# Side-chain edits in a minibinder against an anti-sigma factor antagonist

The target is an anti-sigma factor antagonist from Thermotogales, or one domain of it: MQKSVMGDVVKFVIPEELELTNAQQIKKMIYEDAFEKGFKKVILDFSKTKYIDSTGLGVMVAIHKQALMNAGAVVFLHLDSNIKNLLKMTALDRILNIYDNEEEAVEFLNK

The starting design is a helical minibinder of 88 residues: SKELREIIELIAELIDALKEAKEKGASIEDIKKILKDAAKRLPSLSGEYGKIVIRFVRGLIKNIEAFSVDDIIFLFEAFLKQLKKIEQ

The two are predicted to dock like this:
């Protein structure tokens, strides 16, 4: 999983799928490489992601919760329209920080 | 608004019930039943926020095994905080 650091912001590029077979490993990698290293400002880049199942959805919520517990935030960047619709159907779009522009995502995290 | 206050009260009661159930070692199926019972009390909600709350509760029920009990409580607390901010 691709990672980049931009000052105090860390960005992870999520693979083509976030689902039952990889979701816990991806969560663990983000916990270890962001939260355990003291990053409070996280971008999850979904530009390559075509599919999320219920397990993937749970991981997104878990990461969102952990970022807030650390007095930080996570942004979900470049979600595909099908994934946005899944979030809307569950009303999670009202809770999660969703952006289509990286500059706006960084601006949100720096508030 | 009156409906927004009713929603806030319902969600606050639901959070308390979920926390009590967690303390008593409730299974995820017990948590799902709590959510289903709450969903039965929602059908008269017709406003914008009522419709959103219904989708939220039904979405959690449909995907219940994706979440821990702590995640479910967190989501309701986050949603409650958002609604209270709007009420002001």
């Amino acid at each position: 999983m691709q990672k980049s650091v931009m000052g105090d912001v860390v960005k992870f590029v999520i693979p083509e799928e976030l689902e039952l077979t990889n979701a816990q490993q991806i969560k663990k990698m983000i916990y270890e490489d962001a939260f355990e290293k003291g990053f409070k400002k996280v971008i999850l880049d979904f530009s390559k992601t075509k599919y999320i199942d219920s397990t993937g959805l749970g991981v997104m919520v878990a990461i969102h919760k952990q970022a807030l517990m650390n007095a930080g935030a996570v942004v979900f960047l470049h979600l595909d329209s099908n994934i946005k619709n899944l979030l809307k159907m569950t009303a999670l779009d009202r809770i999660l920080n969703i952006y289509d522009n990286e500059e706006e995502a960084v601006e949100f995290l720096n508030k | 608004s009156k409906e927004l206050r009713e929603i806030i009260e319902l969600i606050a009661e639901l959070i308390d019930a979920l926390k009590e159930a967690k303390e008593k070692g409730a299974s995820i199926e017990d948590i799902k039943k709590i959510l289903k019972d709450a969903a039965k009390r929602l059908p008269s909600l017709s406003g914008e926020y009522g419709k959103i709350v219904i989708r939220f509760v039904r979405g959690l029920i449909k995907n219940i095994e994706a979440f821990s009990v702590d995640d479910i409580i967190f989501l309701f607390e986050a949603f409650l905080k958002q609604l209270k901010k709007i009420e002001q």

The target site comprises helical residues from Ser54 to Leu68 and from Lys88 to Thr90, together with the loop residues Ala91, Leu92, Arg94 and Ile95. The binder meets this partly hydrophobic surface with its third and fourth helices and the loop between them. All structures and outcomes here are computed, not measured. Each round edits the best design so far, called the template, and is judged against it.

## Round 1: p.Arg55Lys + p.Gly59Ser

In binder helix 3, Arg55 hydrogen-bonds to the backbone of target Lys88, and Gly59 grazes target Thr90. The predicted effect is negative. Ser59 settles against Thr90, but Lys55 lacks the hydrogen bond, and binder Phe56 loses its packing on target Ile95. The bond from binder Asn63 to target Ser54 also disappears, so the losses probably outweigh the gain.

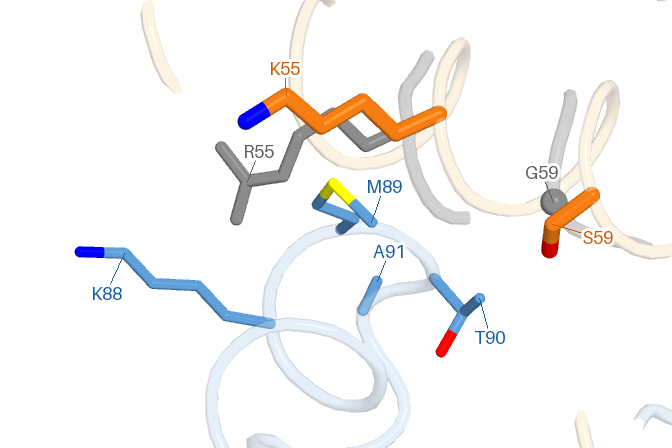
p.Arg55Lys + p.Gly59Ser, with old side chains in gray, new ones in orange, and target Lys88 to Ala91 in blue. Only one of the repeated predictions is pictured each time, with dashes for its possible hydrogen bonds; the text counts only contacts that most of the models share.

## Round 2: p.Ala66Ser + p.Phe67Gln

Binder Ala66, ending helix 3, rests on target Ser54, while the adjacent loop residue Phe67 covers target Leu57, Gly58 and Val61. Predicted binding is far weaker, and the variant cannot be placed reliably. Polar glutamine plausibly suits this hydrophobic patch poorly, although the serine may also contribute.

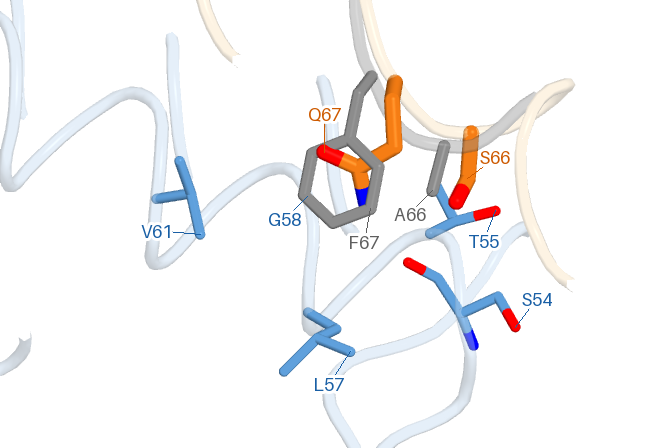
p.Ala66Ser + p.Phe67Gln overlaid on the template's pose, near target Ser54, Leu57, Gly58 and Val61.

## Round 3: p.Ala66Asp + p.Phe67Leu

The same binder pair, facing target Ser54 and the patch around Gly58, becomes aspartate and leucine. This is computed to be strongly unfavorable, again without a dependable binding arrangement. Aspartate may bring charge into a confined space, and leucine may cover less surface than the aromatic ring.

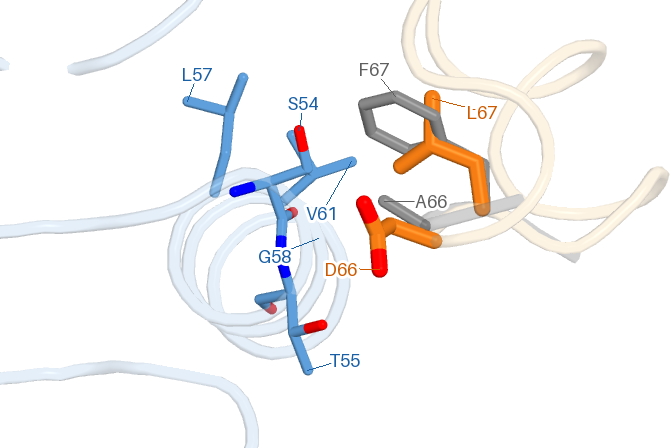
p.Ala66Asp + p.Phe67Leu superimposed on the template's pose, beside target Ser54, Leu57, Gly58 and Val61.

## Round 4: p.Gln82Ile

Gln82, in binder helix 4, hydrogen-bonds to the backbone of target Arg94. Predicted binding is stronger with isoleucine, and the variant becomes the template. Ile82 only brushes target Arg94 and Ile95, but binder Ala78 now packs against Ile95, and binder Phe79 against target Ala91 and Arg94. Although binder Phe56 loses its packing on Ile95, helix 4 appears to sit better on the target loop.

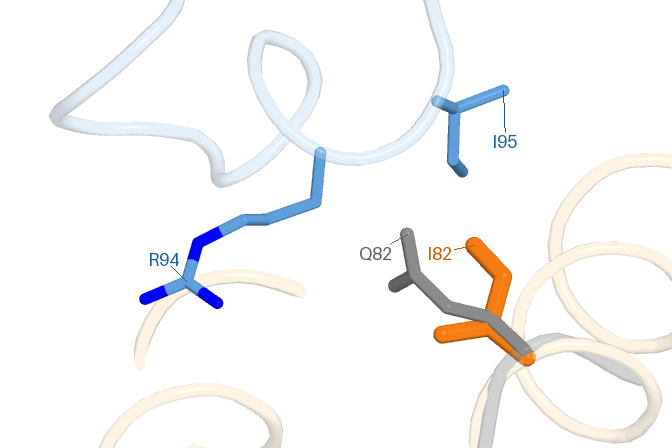
p.Gln82Ile beside target Arg94 and Ile95.

## Round 5: p.Gly59Leu

Binder Gly59 has only marginal contact with target Thr90. Leucine leaves predicted binding essentially unchanged, and the template stays. Leu59 packs against Thr90, while binder Arg55 shifts its backbone bond from target Lys88 to Met89. Target Arg94 trades packing with binder Ile52 and Phe79 for packing with Ile82. Gains and losses seem to cancel.

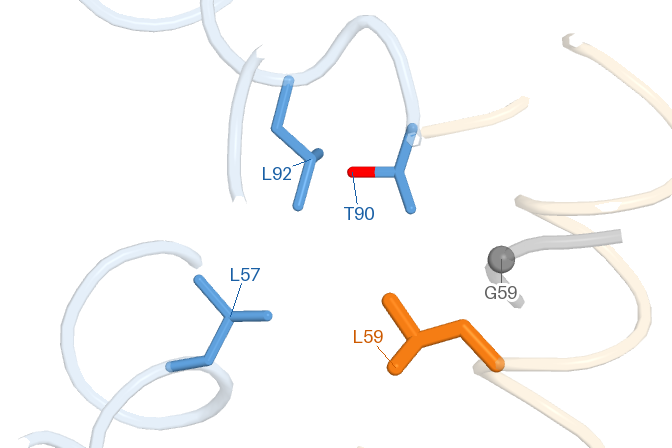
p.Gly59Leu among target Leu57, Thr90 and Leu92.

## Round 6: p.Asn63Glu + p.Ile82Lys

Asn63, in binder helix 3, both packs against and hydrogen-bonds to target Ser54; binder Ile82 skirts target Arg94 and Ile95. The pair is computed to be unfavorable. Glu63 keeps the bond but not the packing, Lys82 lies against Arg94, and binder Phe79 loses its packing on target Ala91. A looser fit or adjacent positive charges could be responsible.

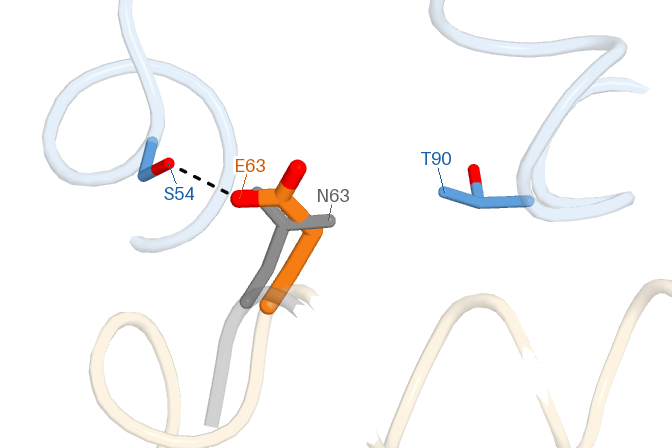
p.Asn63Glu with target Ser54 and Thr90.

## Round 7: p.Asn63Asp + p.Phe67Leu

Binder Asn63 engages target Ser54, and binder Phe67 spans target Leu57, Gly58 and Val61. The predicted effect is strongly negative, and no reliable pose emerges. Sharing p.Phe67Leu with round 3 suggests that the ring matters, but both variants also add an aspartate, so the cause remains unresolved.

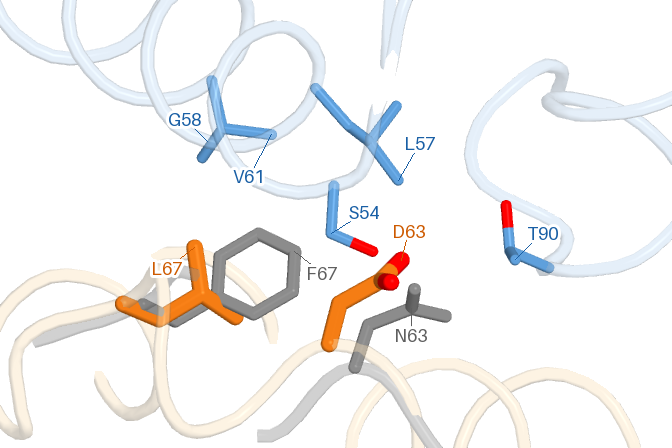
p.Asn63Asp + p.Phe67Leu placed on the template's pose, with target Ser54, Leu57, Gly58 and Val61.

## Round 8: p.Gly59His + p.Ala78Ile + p.Ile82Asp

Binder Ala78 packs against target Ile95, while binder Gly59 and Ile82 lightly touch target Thr90 and the Arg94–Ile95 pair, respectively. Predicted binding becomes much weaker. His59 meets Thr90, Ile78 stays on Ile95, and Asp82 merely grazes Arg94. These contacts do not explain so large a change; crowding or the cost of desolvating aspartate might.

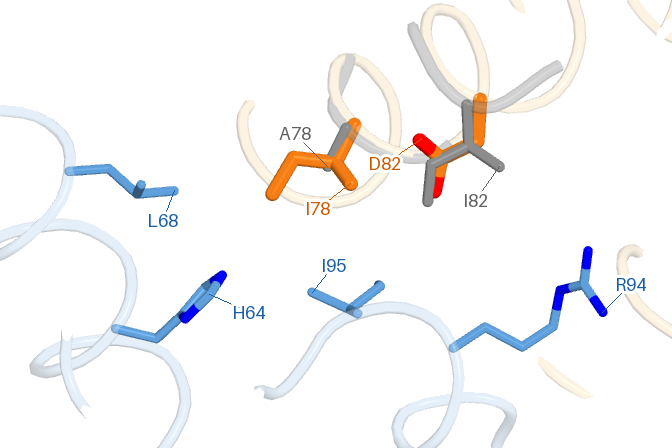
p.Ala78Ile + p.Ile82Asp near target His64, Leu68, Arg94 and Ile95.

## Round 9: p.Arg55Lys + p.Phe79Leu

Binder Arg55 bonds to the backbone of target Lys88 but lies near the like charge of target Arg94. Binder Phe79 covers target Ala91, Arg94 and Ile95. Together the edits have a negative predicted effect. Lys55 makes only glancing contacts and Leu79 no persistent ones. Binder Phe56 gains packing on Ala91 and Ile95, apparently too little to compensate.

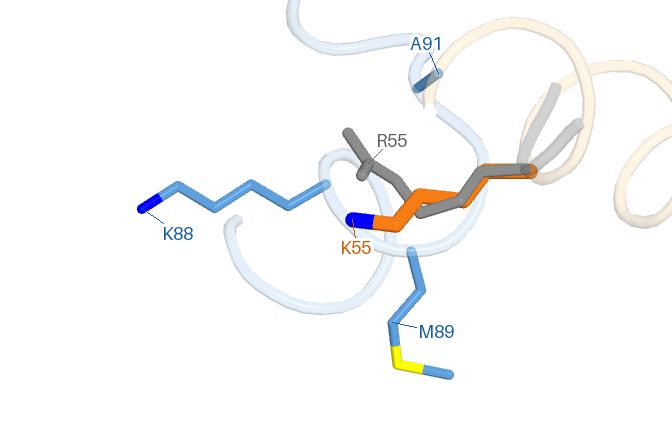
p.Arg55Lys beside target Lys88, Met89 and Ala91.

## Round 10: p.Lys40Glu + p.Val57Thr + p.Ala66Ser

Binder Lys40 (helix 2) and Val57 (helix 3) make no lasting target contact, whereas Ala66 sits on target Ser54. The combination is computed to be highly unfavorable. Glu40 and Thr57 remain outside the interface, and Ser66 hydrogen-bonds to Ser54 and to the backbone of target Ser54 and Thr55. Burying a hydroxyl may cost more than these bonds return, though the other edits could affect the binder's fold.

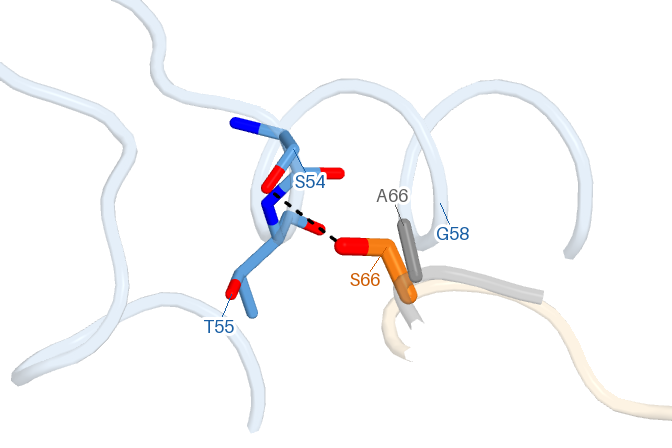
p.Ala66Ser with target Ser54, Thr55 and Gly58.

## Round 11: p.Asp71Glu + p.Phe79Leu

In binder helix 4, Asp71 forms a salt bridge with target Lys65, and Phe79 rests on target Ala91, Arg94 and Ile95. The result is far weaker predicted binding. Glu71 packs against target Ala62 without the bridge, and Leu79 again disengages as binder Phe56 takes up Ala91 and Ile95. Preserving charge and hydrophobicity seems insufficient when length and shape change.

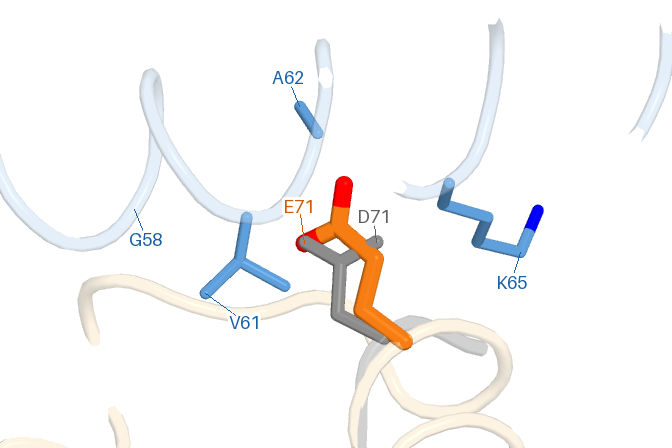
p.Asp71Glu near target Val61, Ala62 and Lys65.

## Round 12: p.Ala66Ser

Binder Ala66, which abuts target Ser54, is now edited alone. The predicted effect is large and negative. Ser66 makes the same hydrogen bonds as in round 10, while binder Asn63 loses its bond to Ser54. Serine therefore suffices for a large penalty, despite its new bonds. A small nonpolar group probably fits this close approach better than a polar one that must shed water.

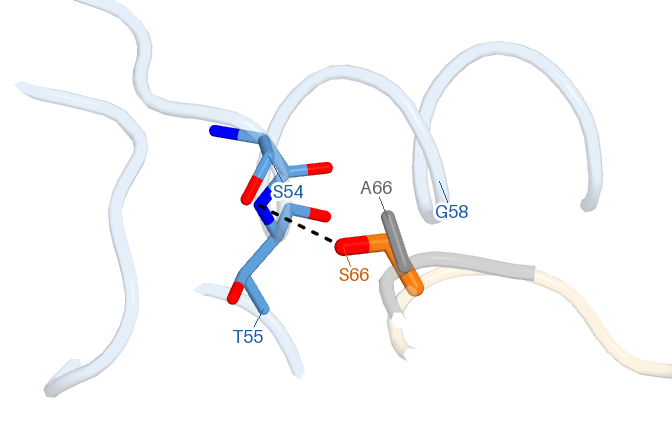
p.Ala66Ser facing target Ser54, Thr55 and Gly58.

## Round 13: p.Phe56Tyr + p.Gly59Ile

In binder helix 3, Phe56 skims target Thr90, Ala91 and Leu92, and Gly59 just reaches Thr90. Enlarging both is computed to be very unfavorable, leaving the binding arrangement uncertain. The added hydroxyl or the branched isoleucine may obstruct the helix's approach, but their effects cannot be separated.

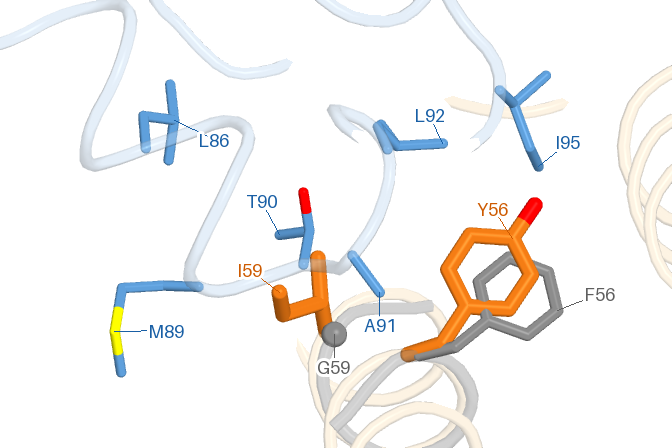
p.Phe56Tyr + p.Gly59Ile overlaid on the template's pose, near target Thr90, Ala91, Leu92 and Ile95.

## Round 14: p.Arg55Lys + p.Phe56Leu + p.Ala78Glu

Binder Arg55 bonds to the target Lys88 backbone near target Arg94, binder Phe56 grazes target Thr90 to Leu92, and binder Ala78 rests on target Ile95. The predicted effect is positive, and all three edits enter the template.

The new side chains touch the target only lightly, and binder Phe79 loses its packing, so the contacts do not explain the gain. Less repulsion from Arg94 and a more negative binder near this basic region may help. No single edit earns the credit, and Lys55 also appears in the unfavorable variants of rounds 1 and 9.

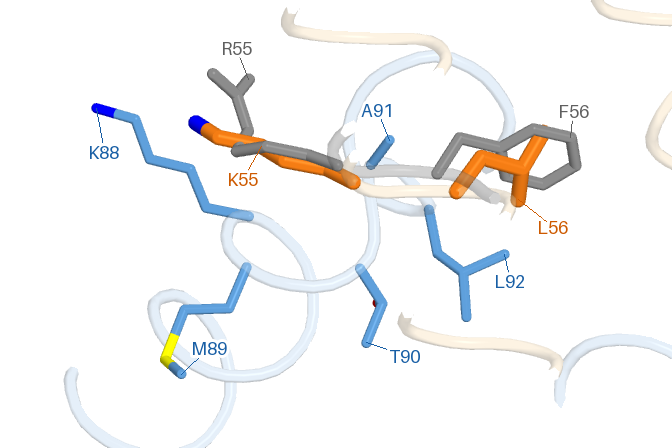
p.Arg55Lys + p.Phe56Leu alongside target Lys88 to Leu92.

## Round 15: p.Gly59Ala + p.Phe79Tyr

Binder Gly59 scarcely reaches target Thr90, and in this template binder Phe79 has no stable target contact. The edits are computed to be favorable, and both are carried forward. Ala59 packs against Thr90, while Tyr79 covers target Ala91, Arg94 and Ile95 and hydrogen-bonds to the Ala91 backbone. Binder Glu78 also settles on Ile95. These gains probably outweigh the lost packing of binder Ile52 on Arg94 and the lost bond from binder Asn63 to target Ser54.

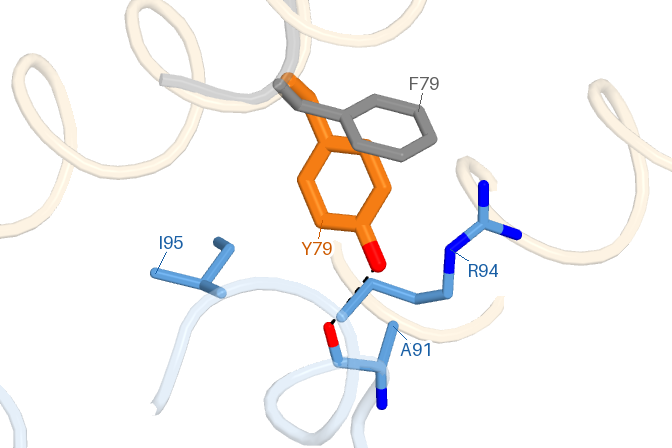
p.Phe79Tyr with target Ala91, Arg94 and Ile95.

## Round 16: p.Ala59Leu

Binder Ala59 presents its methyl group to target Thr90. With leucine, predicted binding is much weaker, and the template is retained. Leu59 reaches target Leu92 as well as Thr90, and binder Asn63 regains its bond to target Ser54, so the contacts give no explanation. Since leucine is neutral against glycine in round 5, it may forfeit a benefit of alanine or fit poorly among the edited neighbors.

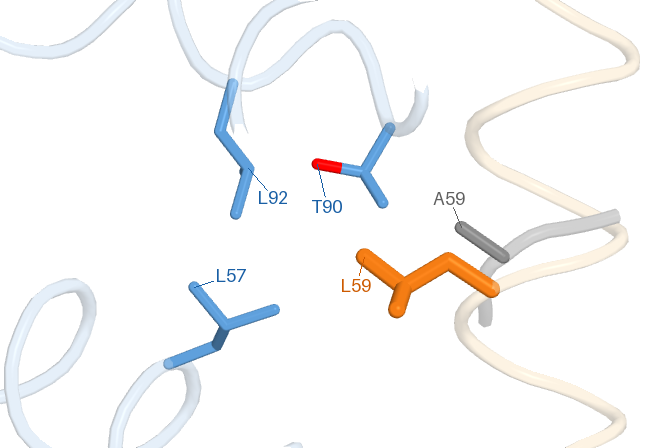
p.Ala59Leu among target Leu57, Thr90 and Leu92.

## The resulting design and the target's preferences

The best design is that of round 15, carrying p.Arg55Lys + p.Phe56Leu + p.Gly59Ala + p.Ala78Glu + p.Phe79Tyr + p.Gln82Ile. Its predicted binding is far stronger than that of the starting design, and its interface is modelled with confidence.

Its sequence is: SKELREIIELIAELIDALKEAKEKGASIEDIKKILKDAAKRLPSLSGEYGKIVIKLVRALIKNIEAFSVDDIIFLFEEYLKILKKIEQ

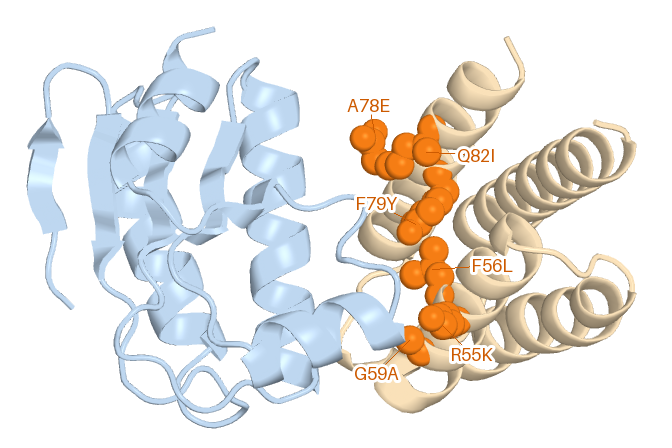
The final complex, with the target in pale blue, the binder in pale orange, and side chains that differ from the start as orange spheres.

The predictions favor a hydrophobic center: binder Phe67 on target Leu57, Gly58 and Val61, binder Phe74 on target His64, Lys65 and Leu68, and binder Leu75 on target Val61, Leu92 and Ile95. Phe74 and Leu75 are never edited, so their roles rest on contacts alone. Around this center, the favored binder places Ala66 and a neutral Asn63 against target Ser54, a small Ala59 against target Thr90, and a short acidic Asp71 opposite target Lys65. At the target loop, it offers the ring and hydroxyl of Tyr79, flanked by Glu78 and a nonpolar Ile82.

The predictions most directly disfavor serine at binder position 66 and, in the final setting, leucine at 59. Combined edits also argue, less specifically, against acids at 63 or 66, charge at 82, a longer acid at 71, and loss of the rings at 67 or 79. Overall, they favor side chains of suitable size and polarity over those that merely add contacts.